# Nanobody variants against bacterial holo-[acyl-carrier-protein] synthase

The target is bacterial holo-[acyl-carrier-protein] synthase.

Target sequence: MIIGIGTDIIEIERVQRSLDKGDKFQNLVYHPDEIKICENNSNTVSSYSGRFAAKEAFLKALGTGWSGNMKISEIIIKNDSKGKPYIEVEGEVRNIVNQMDVRNIHLSISHSKMYATAFVILEK

Starting nanobody, numbered sequentially rather than by an antibody scheme: EVQLVESGGGLVQPGGSLRLSCAASGFDFDFYAMSWVRQAPGKGLEWVAVINDRGFLIDYVDSVKGRFTISRDNAKKSLYLQMNSLRAEDTAVYYCARHDYFISANYGEGIDVRGQGTLVTVSS

Backbone model:
Amino acid sequence: MIIGIGTDIIEIERVQRSLDKGDKFQNLVYHPDEIKICENNSNTVSSYSGRFAAKEAFLKALGTGWSGNMKISEIIIKNDSKGKPYIEVEGEVRNIVNQMDVRNIHLSISHSKMYATAFVILEK
Amino acid sequence: EVQLVESGGGLVQPGGSLRLSCAASGFDFDFYAMSWVRQAPGKGLEWVAVINDRGFLIDYVDSVKGRFTISRDNAKKSLYLQMNSLRAEDTAVYYCARHDYFISANYGEGIDVRGQGTLVTVSS
Repeated sequence: MIIGIGTDIIEIERVQRSLDKGDKFQNLVYHPDEIKICENNSNTVSSYSGRFAAKEAFLKALGTGWSGNMKISEIIIKNDSKGKPYIEVEGEVRNIVNQMDVRNIHLSISHSKMYATAFVILEK
Repeated sequence: EVQLVESGGGLVQPGGSLRLSCAASGFDFDFYAMSWVRQAPGKGLEWVAVINDRGFLIDYVDSVKGRFTISRDNAKKSLYLQMNSLRAEDTAVYYCARHDYFISANYGEGIDVRGQGTLVTVSS
């Protein structure tokens, strides 16, 4: 049963501006494993932007708003052996996902030259 | 020049309501997460609420949850705090604050600009 749908679109330039200010943005938003993957990507800012859009799409699908103990870095975008992106959760985000009995999290990410977009479906 | 100008403070009885406003100028308002912070007499700064650049990631300190509502109007370059069910312990100078980035910062981290403040007094 689908219990939530979320989508987000972000200008890659906005993510670029934040990354250009130093390391604080990436450490605030991204898990260390995500940073490692993005920094090894030939299109680094696009990789960060797609993950950011995915995190925001996930939060919209969750529909609970921002909880005080949640960290956006607890929403972790990983890739399977075929390169397909998927979401893992940890910390307070995991607690909320478990409380809502979310069984499956579906993710799709797309890019254009100037935008990244993501789609998230939460299934019970 | 970056400016944040708060207004709407005043004297109010316990249980009453006030709406604070913050007019922003001199920067790209819709790029930044914004917060309200407050300073009670003889105390340090306390973070009250945060809202991300697009207005959908919102959080509050526990003591004001359910009573205060943060909002923003990016077209008017304005930040708001609707304060309901006011209590004596809400007495403070309230400051509008800009964060470093368009994503919400937790618990007052990343504040780089603050206004002059507006006094709220909750007293019988």

All structures and binding outcomes here are computed, not measured.

## L57G + Y101G

Predicted binding is weaker with L57G + Y101G. In the starting nanobody, CDR2's L57 rests against target L59 and W66, while CDR3's Y101 lies across target S18, K21, K24 and F25. Glycine removes both side chains and may also loosen the loops. The mutant has no reliable modelled placement, and the start remains the parent sequence.

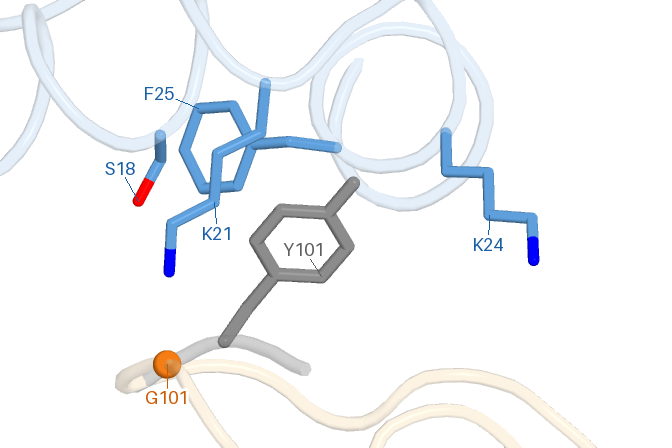
Y101G beside target S18, K21, K24 and F25, with the old side chain in gray, the new residue in orange and target residues in blue. These views use one predicted model apiece and draw its polar contacts as dashes; the text counts only contacts that most of the models share.

## R54W + L57V

R54W + L57V scores below the parent sequence. Binder R54 forms salt bridges with target D8 and E56 and hydrogen-bonds to the I9 backbone. Tryptophan cannot pair with those charges, and valine has less reach toward target L59 and W66. Either could matter, but the new contacts are uncertain.

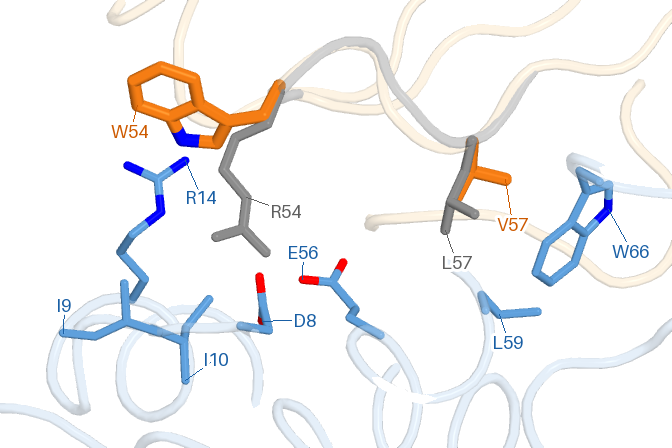
R54W + L57V laid onto the earlier pose, near target D8, I9, E56, L59 and W66.

## D53I

D53I is predicted to be harmful. The binder's aspartate pairs with target R14, which a nonpolar isoleucine cannot do. Losing that salt bridge is the likely cost, although the mutant's position on the target is unresolved.

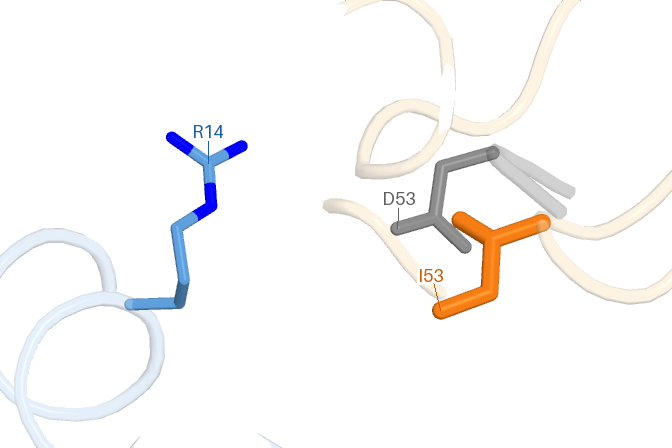
D53I next to target R14.

## F31D

With F31D, computed binding goes up. The CDR1 phenylalanine leans on R14 and R17 of a target helix, whereas aspartate forms salt bridges with both, so charge pairing plausibly explains the gain. Elsewhere, binder Y101 picks up target L28, binder F102 loses target I10, and binder R54 comes near the similarly charged target R14. This mutant becomes the parent sequence.

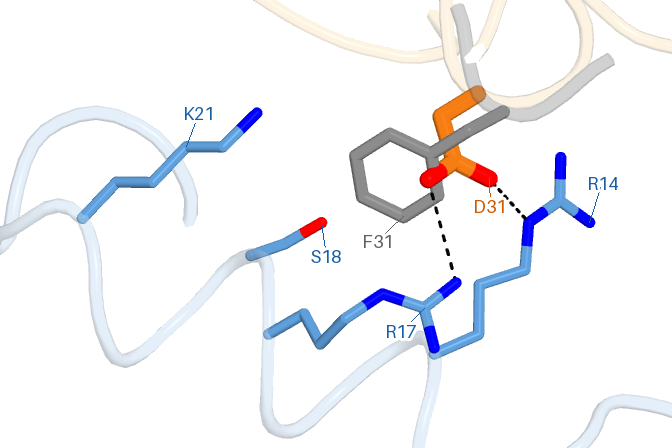
F31D with target R14, R17, S18 and K21.

## D100T + Y101H

Computed binding goes down for D100T + Y101H. Threonine gives up the salt bridge from binder D100 to target K24 and finds no steady partner. Histidine keeps the tyrosine's contacts with target K24 and F25 but not L28. The missing charge, the smaller ring or both may be responsible.

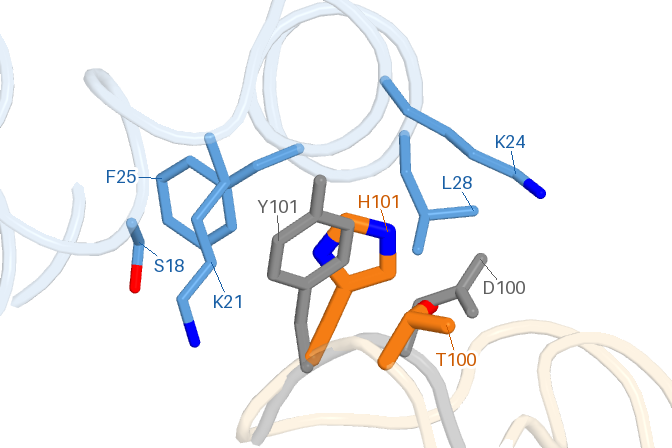
D100T + Y101H near target K21, K24, F25 and L28.

## D31F + F102L

D31F + F102L scores above the parent sequence and replaces it. Binder position 31 trades its salt bridges for packing against target R17. Binder L102 keeps the phenylalanine's contacts with target F25 and F52 but leaves R14, and binder Y101 touches target S18 instead of L28.

Because D31F restores the original residue, this mutant differs from the start only by F102L, which isolates leucine as a predicted improvement. It may fit against the two target rings more comfortably than another ring does.

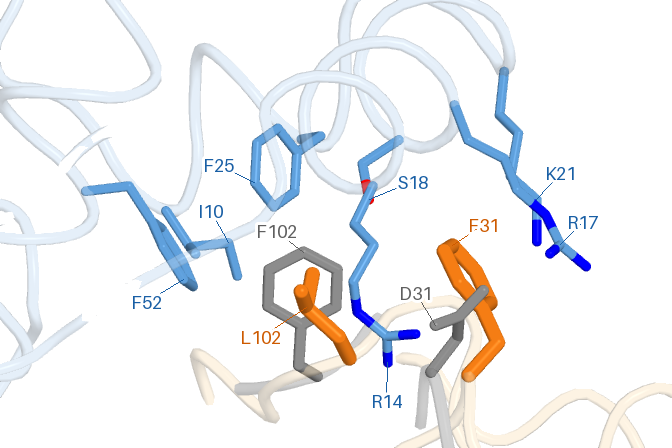
D31F + F102L among target R14, R17, F25 and F52.

## D100N + I103L

Predicted binding is much weaker with D100N + I103L. Asparagine lacks the charge that binder D100 pairs with target K24, and leucine moves the branch point of a side chain that sits against target F52. Both edits look conservative, and without a dependable pose the contacts do not explain so large a drop.

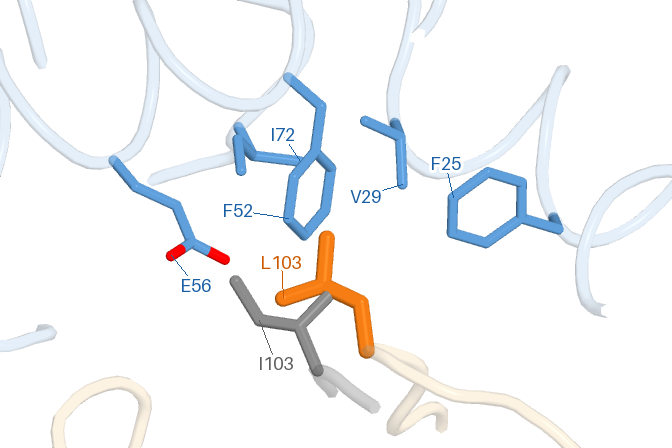
I103L with target F25, V29, F52, E56 and I72.

## D59H + Y101F

Together, D59H + Y101F are predicted to be helpful, and both carry forward. Histidine keeps the aspartate's contacts with target W66 and S67 and its hydrogen bond to the G68 backbone. Phenylalanine covers target S18, K21, K24 and F25 as tyrosine does, so the hydroxyl seems dispensable. These unchanged contacts leave the gain unexplained.

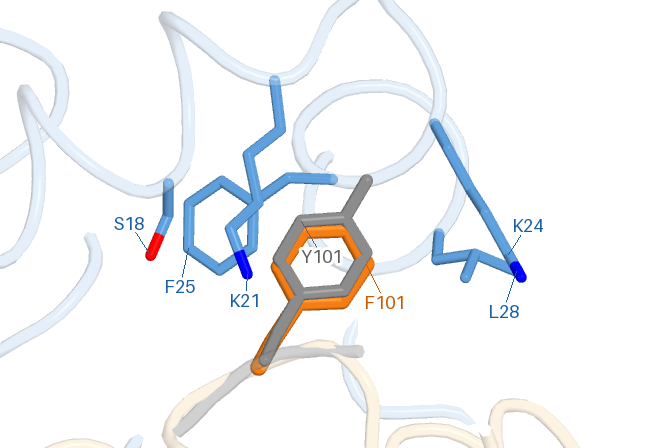
Y101F beside target S18, K21, K24, F25 and L28.

## D100L

D100L scores about level with the parent sequence and is not kept. Leucine loses the salt bridge to target K24, but its backbone still hydrogen-bonds to target K21. Binder Y107 also slips off target W66. The charge at 100 appears optional here, which casts suspicion on I103L in the earlier pair without proving it responsible.

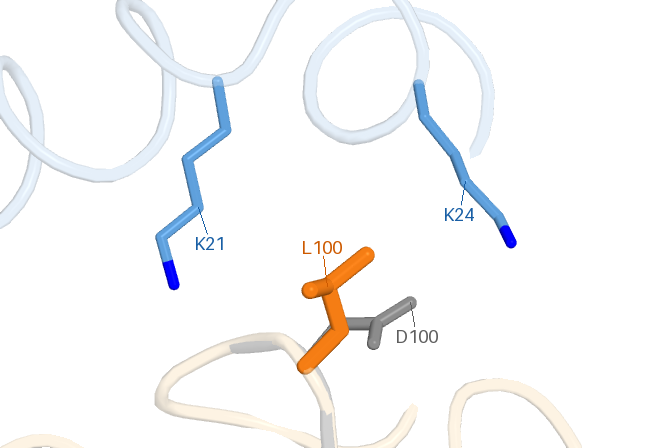
D100L next to target K21 and K24.

## N52R + F56T

Computed binding goes down sharply with N52R + F56T. Binder N52 only grazes target E56, while binder F56 lies against target E56 and K60. Arginine may be too long for the first spot, and threonine offers much less surface at the second. No trustworthy pose is available to separate these ideas.

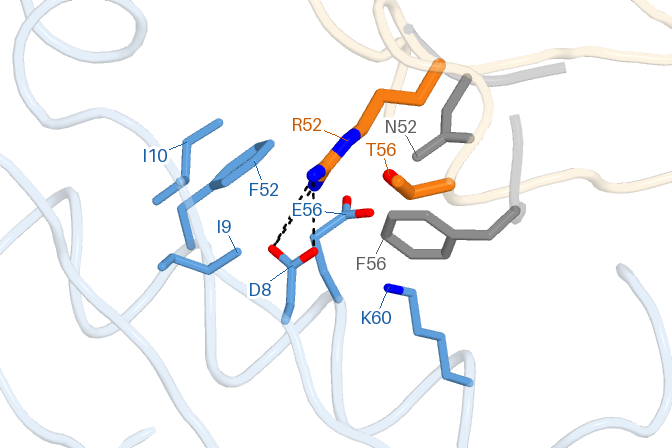
N52R + F56T near target D8, F52, E56 and K60.

## R54I + N106M

R54I + N106M scores far below the parent sequence. Isoleucine cannot reproduce the arginine's bonds to target D8, E56 and the I9 backbone, whereas binder N106 has only glancing contacts to lose, with target L28, M70 and K71. That makes R54I the likelier cause, though it is not tested alone and the mutant's placement is uncertain.

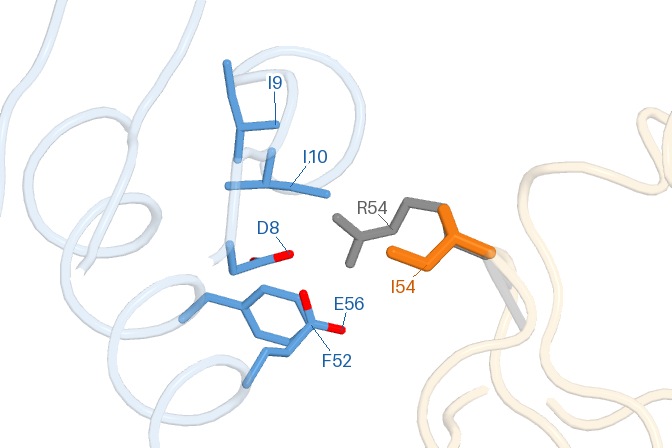
R54I laid onto the earlier pose, with target D8, I9, I10, F52 and E56.

## L57W + A105I

The pair L57W + A105I is predicted to be very harmful. Tryptophan keeps target L59, adds G65 and hydrogen-bonds to E56, but loses W66. Binder I105 reaches that target tryptophan while keeping the alanine's contact with target L28.

Meanwhile, binder F31, Y32 and I103 lose their respective contacts with target S18, K21 and F52. The added bulk seems to win local contacts at the expense of the wider fit.

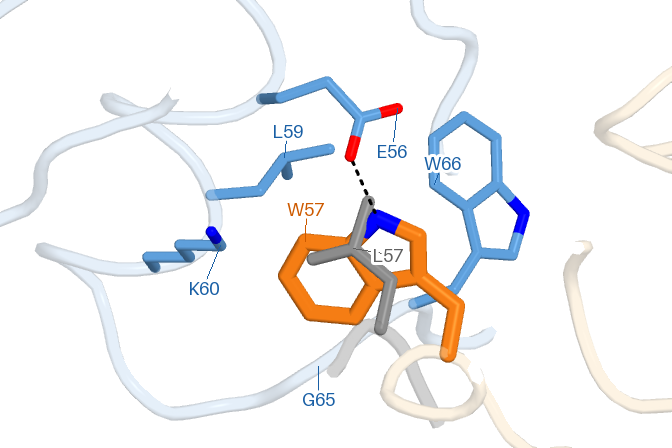
L57W among target E56, L59, K60, G65 and W66.

## D100E + Y107R

Predicted binding is stronger with D100E + Y107R, which becomes the parent sequence. Glutamate preserves the backbone hydrogen bond to target K21 and the salt bridge to K24. Arginine exchanges the tyrosine's packing on target loop residues W66, S67 and G68 for a hydrogen bond to N69, and binder H59 loses its bond to target G68. The new polar contact or glutamate's longer reach could account for the gain.

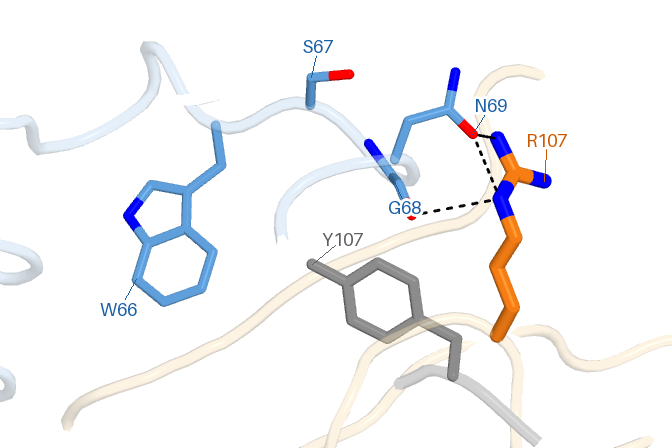
Y107R beside target W66, S67, G68 and N69.

## L57F + H59D

For L57F + H59D, computed binding goes down. Phenylalanine still touches target E56 and L59 but swaps W66 for K60, while aspartate contacts target W66 just as histidine does. As with L57W, an aromatic residue at binder position 57 loses target W66, suggesting that leucine's shape suits this patch better.

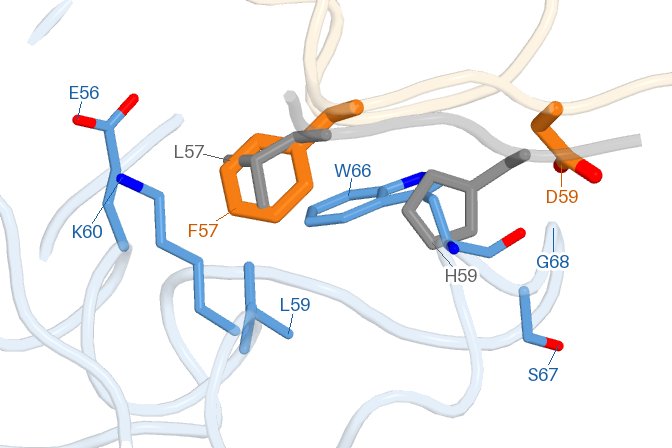
L57F + H59D near target E56, L59, K60 and W66.

## N52H + L102Y

N52H + L102Y makes predicted binding far weaker. Histidine, like asparagine, only brushes the target, but tyrosine leaves target F25 and F52 for W66, and the nanobody shifts. Binder D28 and F31 lose target R17, and a backbone hydrogen bond to target R14 passes from binder D30 to F31. Perhaps the hydrophobic site cannot accommodate tyrosine's size and hydroxyl, though N52H may contribute.

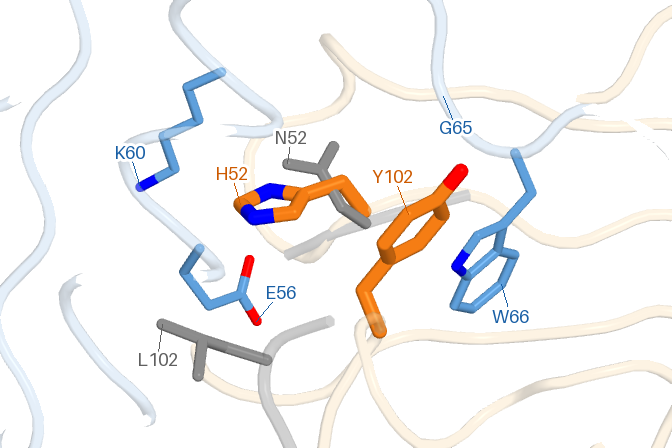
N52H + L102Y with the old binder laid onto the new pose, near target E56, K60, G65 and W66.

## H59D + R107Q

H59D + R107Q is predicted to be harmless but no better, so the parent sequence stays. Glutamine rests on target G68 in place of arginine's bond to N69. Aspartate keeps target W66 and adds S67 and a hydrogen bond to the G68 backbone. Binder I58 gains a backbone-to-backbone bond with target W66, while binder F31 and I103 lose target S18 and I72, respectively. The changes apparently cancel.

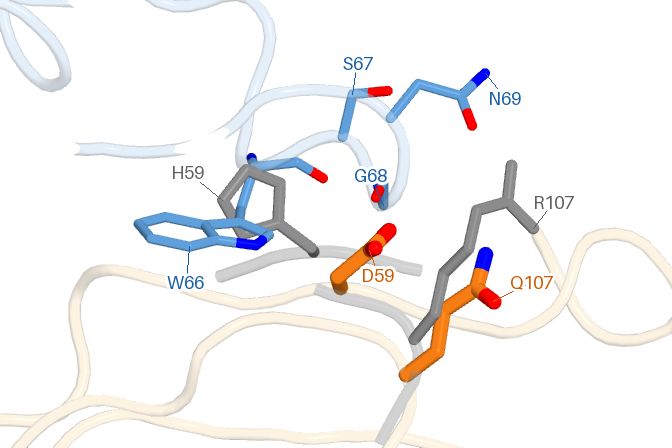
H59D + R107Q beside target W66, S67, G68 and N69.

## D28L + L57R

Computed binding goes down steeply for D28L + L57R. Leucine cannot maintain the salt bridge from binder D28 to target R17, and arginine brings a charge to the position that meets the nonpolar target L59 and W66. Target E56 is nearby, but the pose is too uncertain to show any compensating pairing.

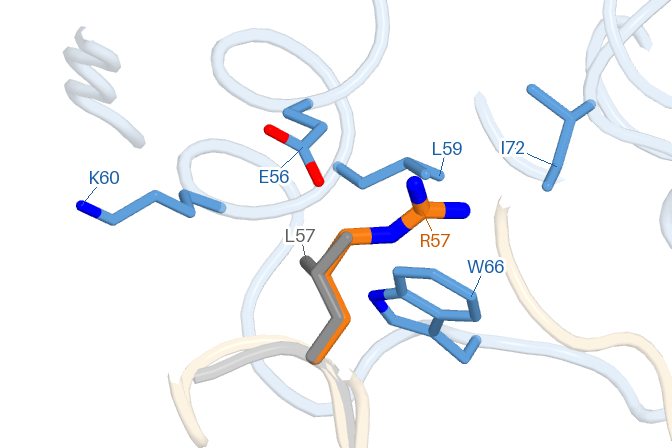
L57R laid onto the earlier pose, with target E56, L59, K60, W66 and I72.

## F31T + D53K

F31T + D53K scores far below the parent sequence. Threonine removes the ring that covers target R14, R17 and S18, and lysine reverses the charge facing target R14. Binder D53 also lies near the acidic target E56, but any relief of that repulsion seems outweighed. The mutant's own contacts cannot be assigned reliably.

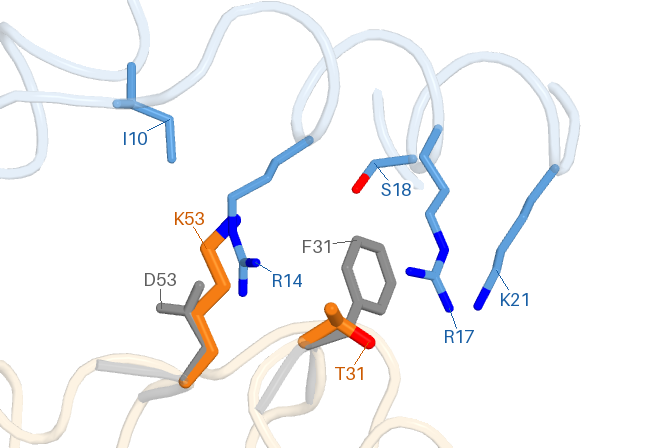
F31T + D53K laid onto the earlier pose, near target R14, R17 and S18.

## The best design and what the target wants

The best design carries D59H + D100E + Y101F + F102L + Y107R. Its predicted binding is much stronger than the start's, and its interface is modelled with confidence.

Final sequence: EVQLVESGGGLVQPGGSLRLSCAASGFDFDFYAMSWVRQAPGKGLEWVAVINDRGFLIHYVDSVKGRFTISRDNAKKSLYLQMNSLRAEDTAVYYCARHEFLISANRGEGIDVRGQGTLVTVSS

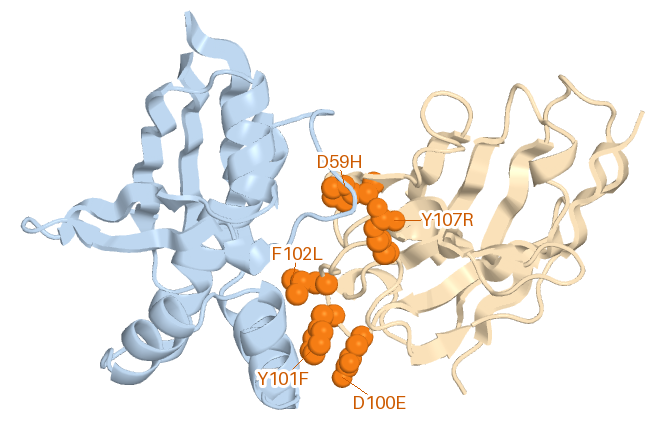
The final complex, with the target pale blue, the binder pale orange and side chains that differ from the start as orange spheres.

The predictions favor matched charges in CDR1 and CDR2: binder D28 facing target R17, binder D53 facing target R14, and binder R54 bridging target D8 and E56. At binder position 31, aspartate scores above phenylalanine in the starting background, but it is untested alongside L102.

For packing, they favor medium-sized aliphatic residues: binder L57 on target L59 and W66, binder L102 on target F25 and F52, and binder I103 on target F52 and I72. Aromatic rings suit binder positions 56 and 101. There is more freedom at binder position 100, which bonds to target K21 through its backbone, and at 59 and 107, where different polar pairs score alike.

The predictions argue against removing or reversing the binder's charges at 53 and 54, shrinking 56 or 101, placing an aromatic ring at 102, or making 57 smaller, bulkier or charged. Most of these warnings rest on paired edits, so the share of each position remains an inference.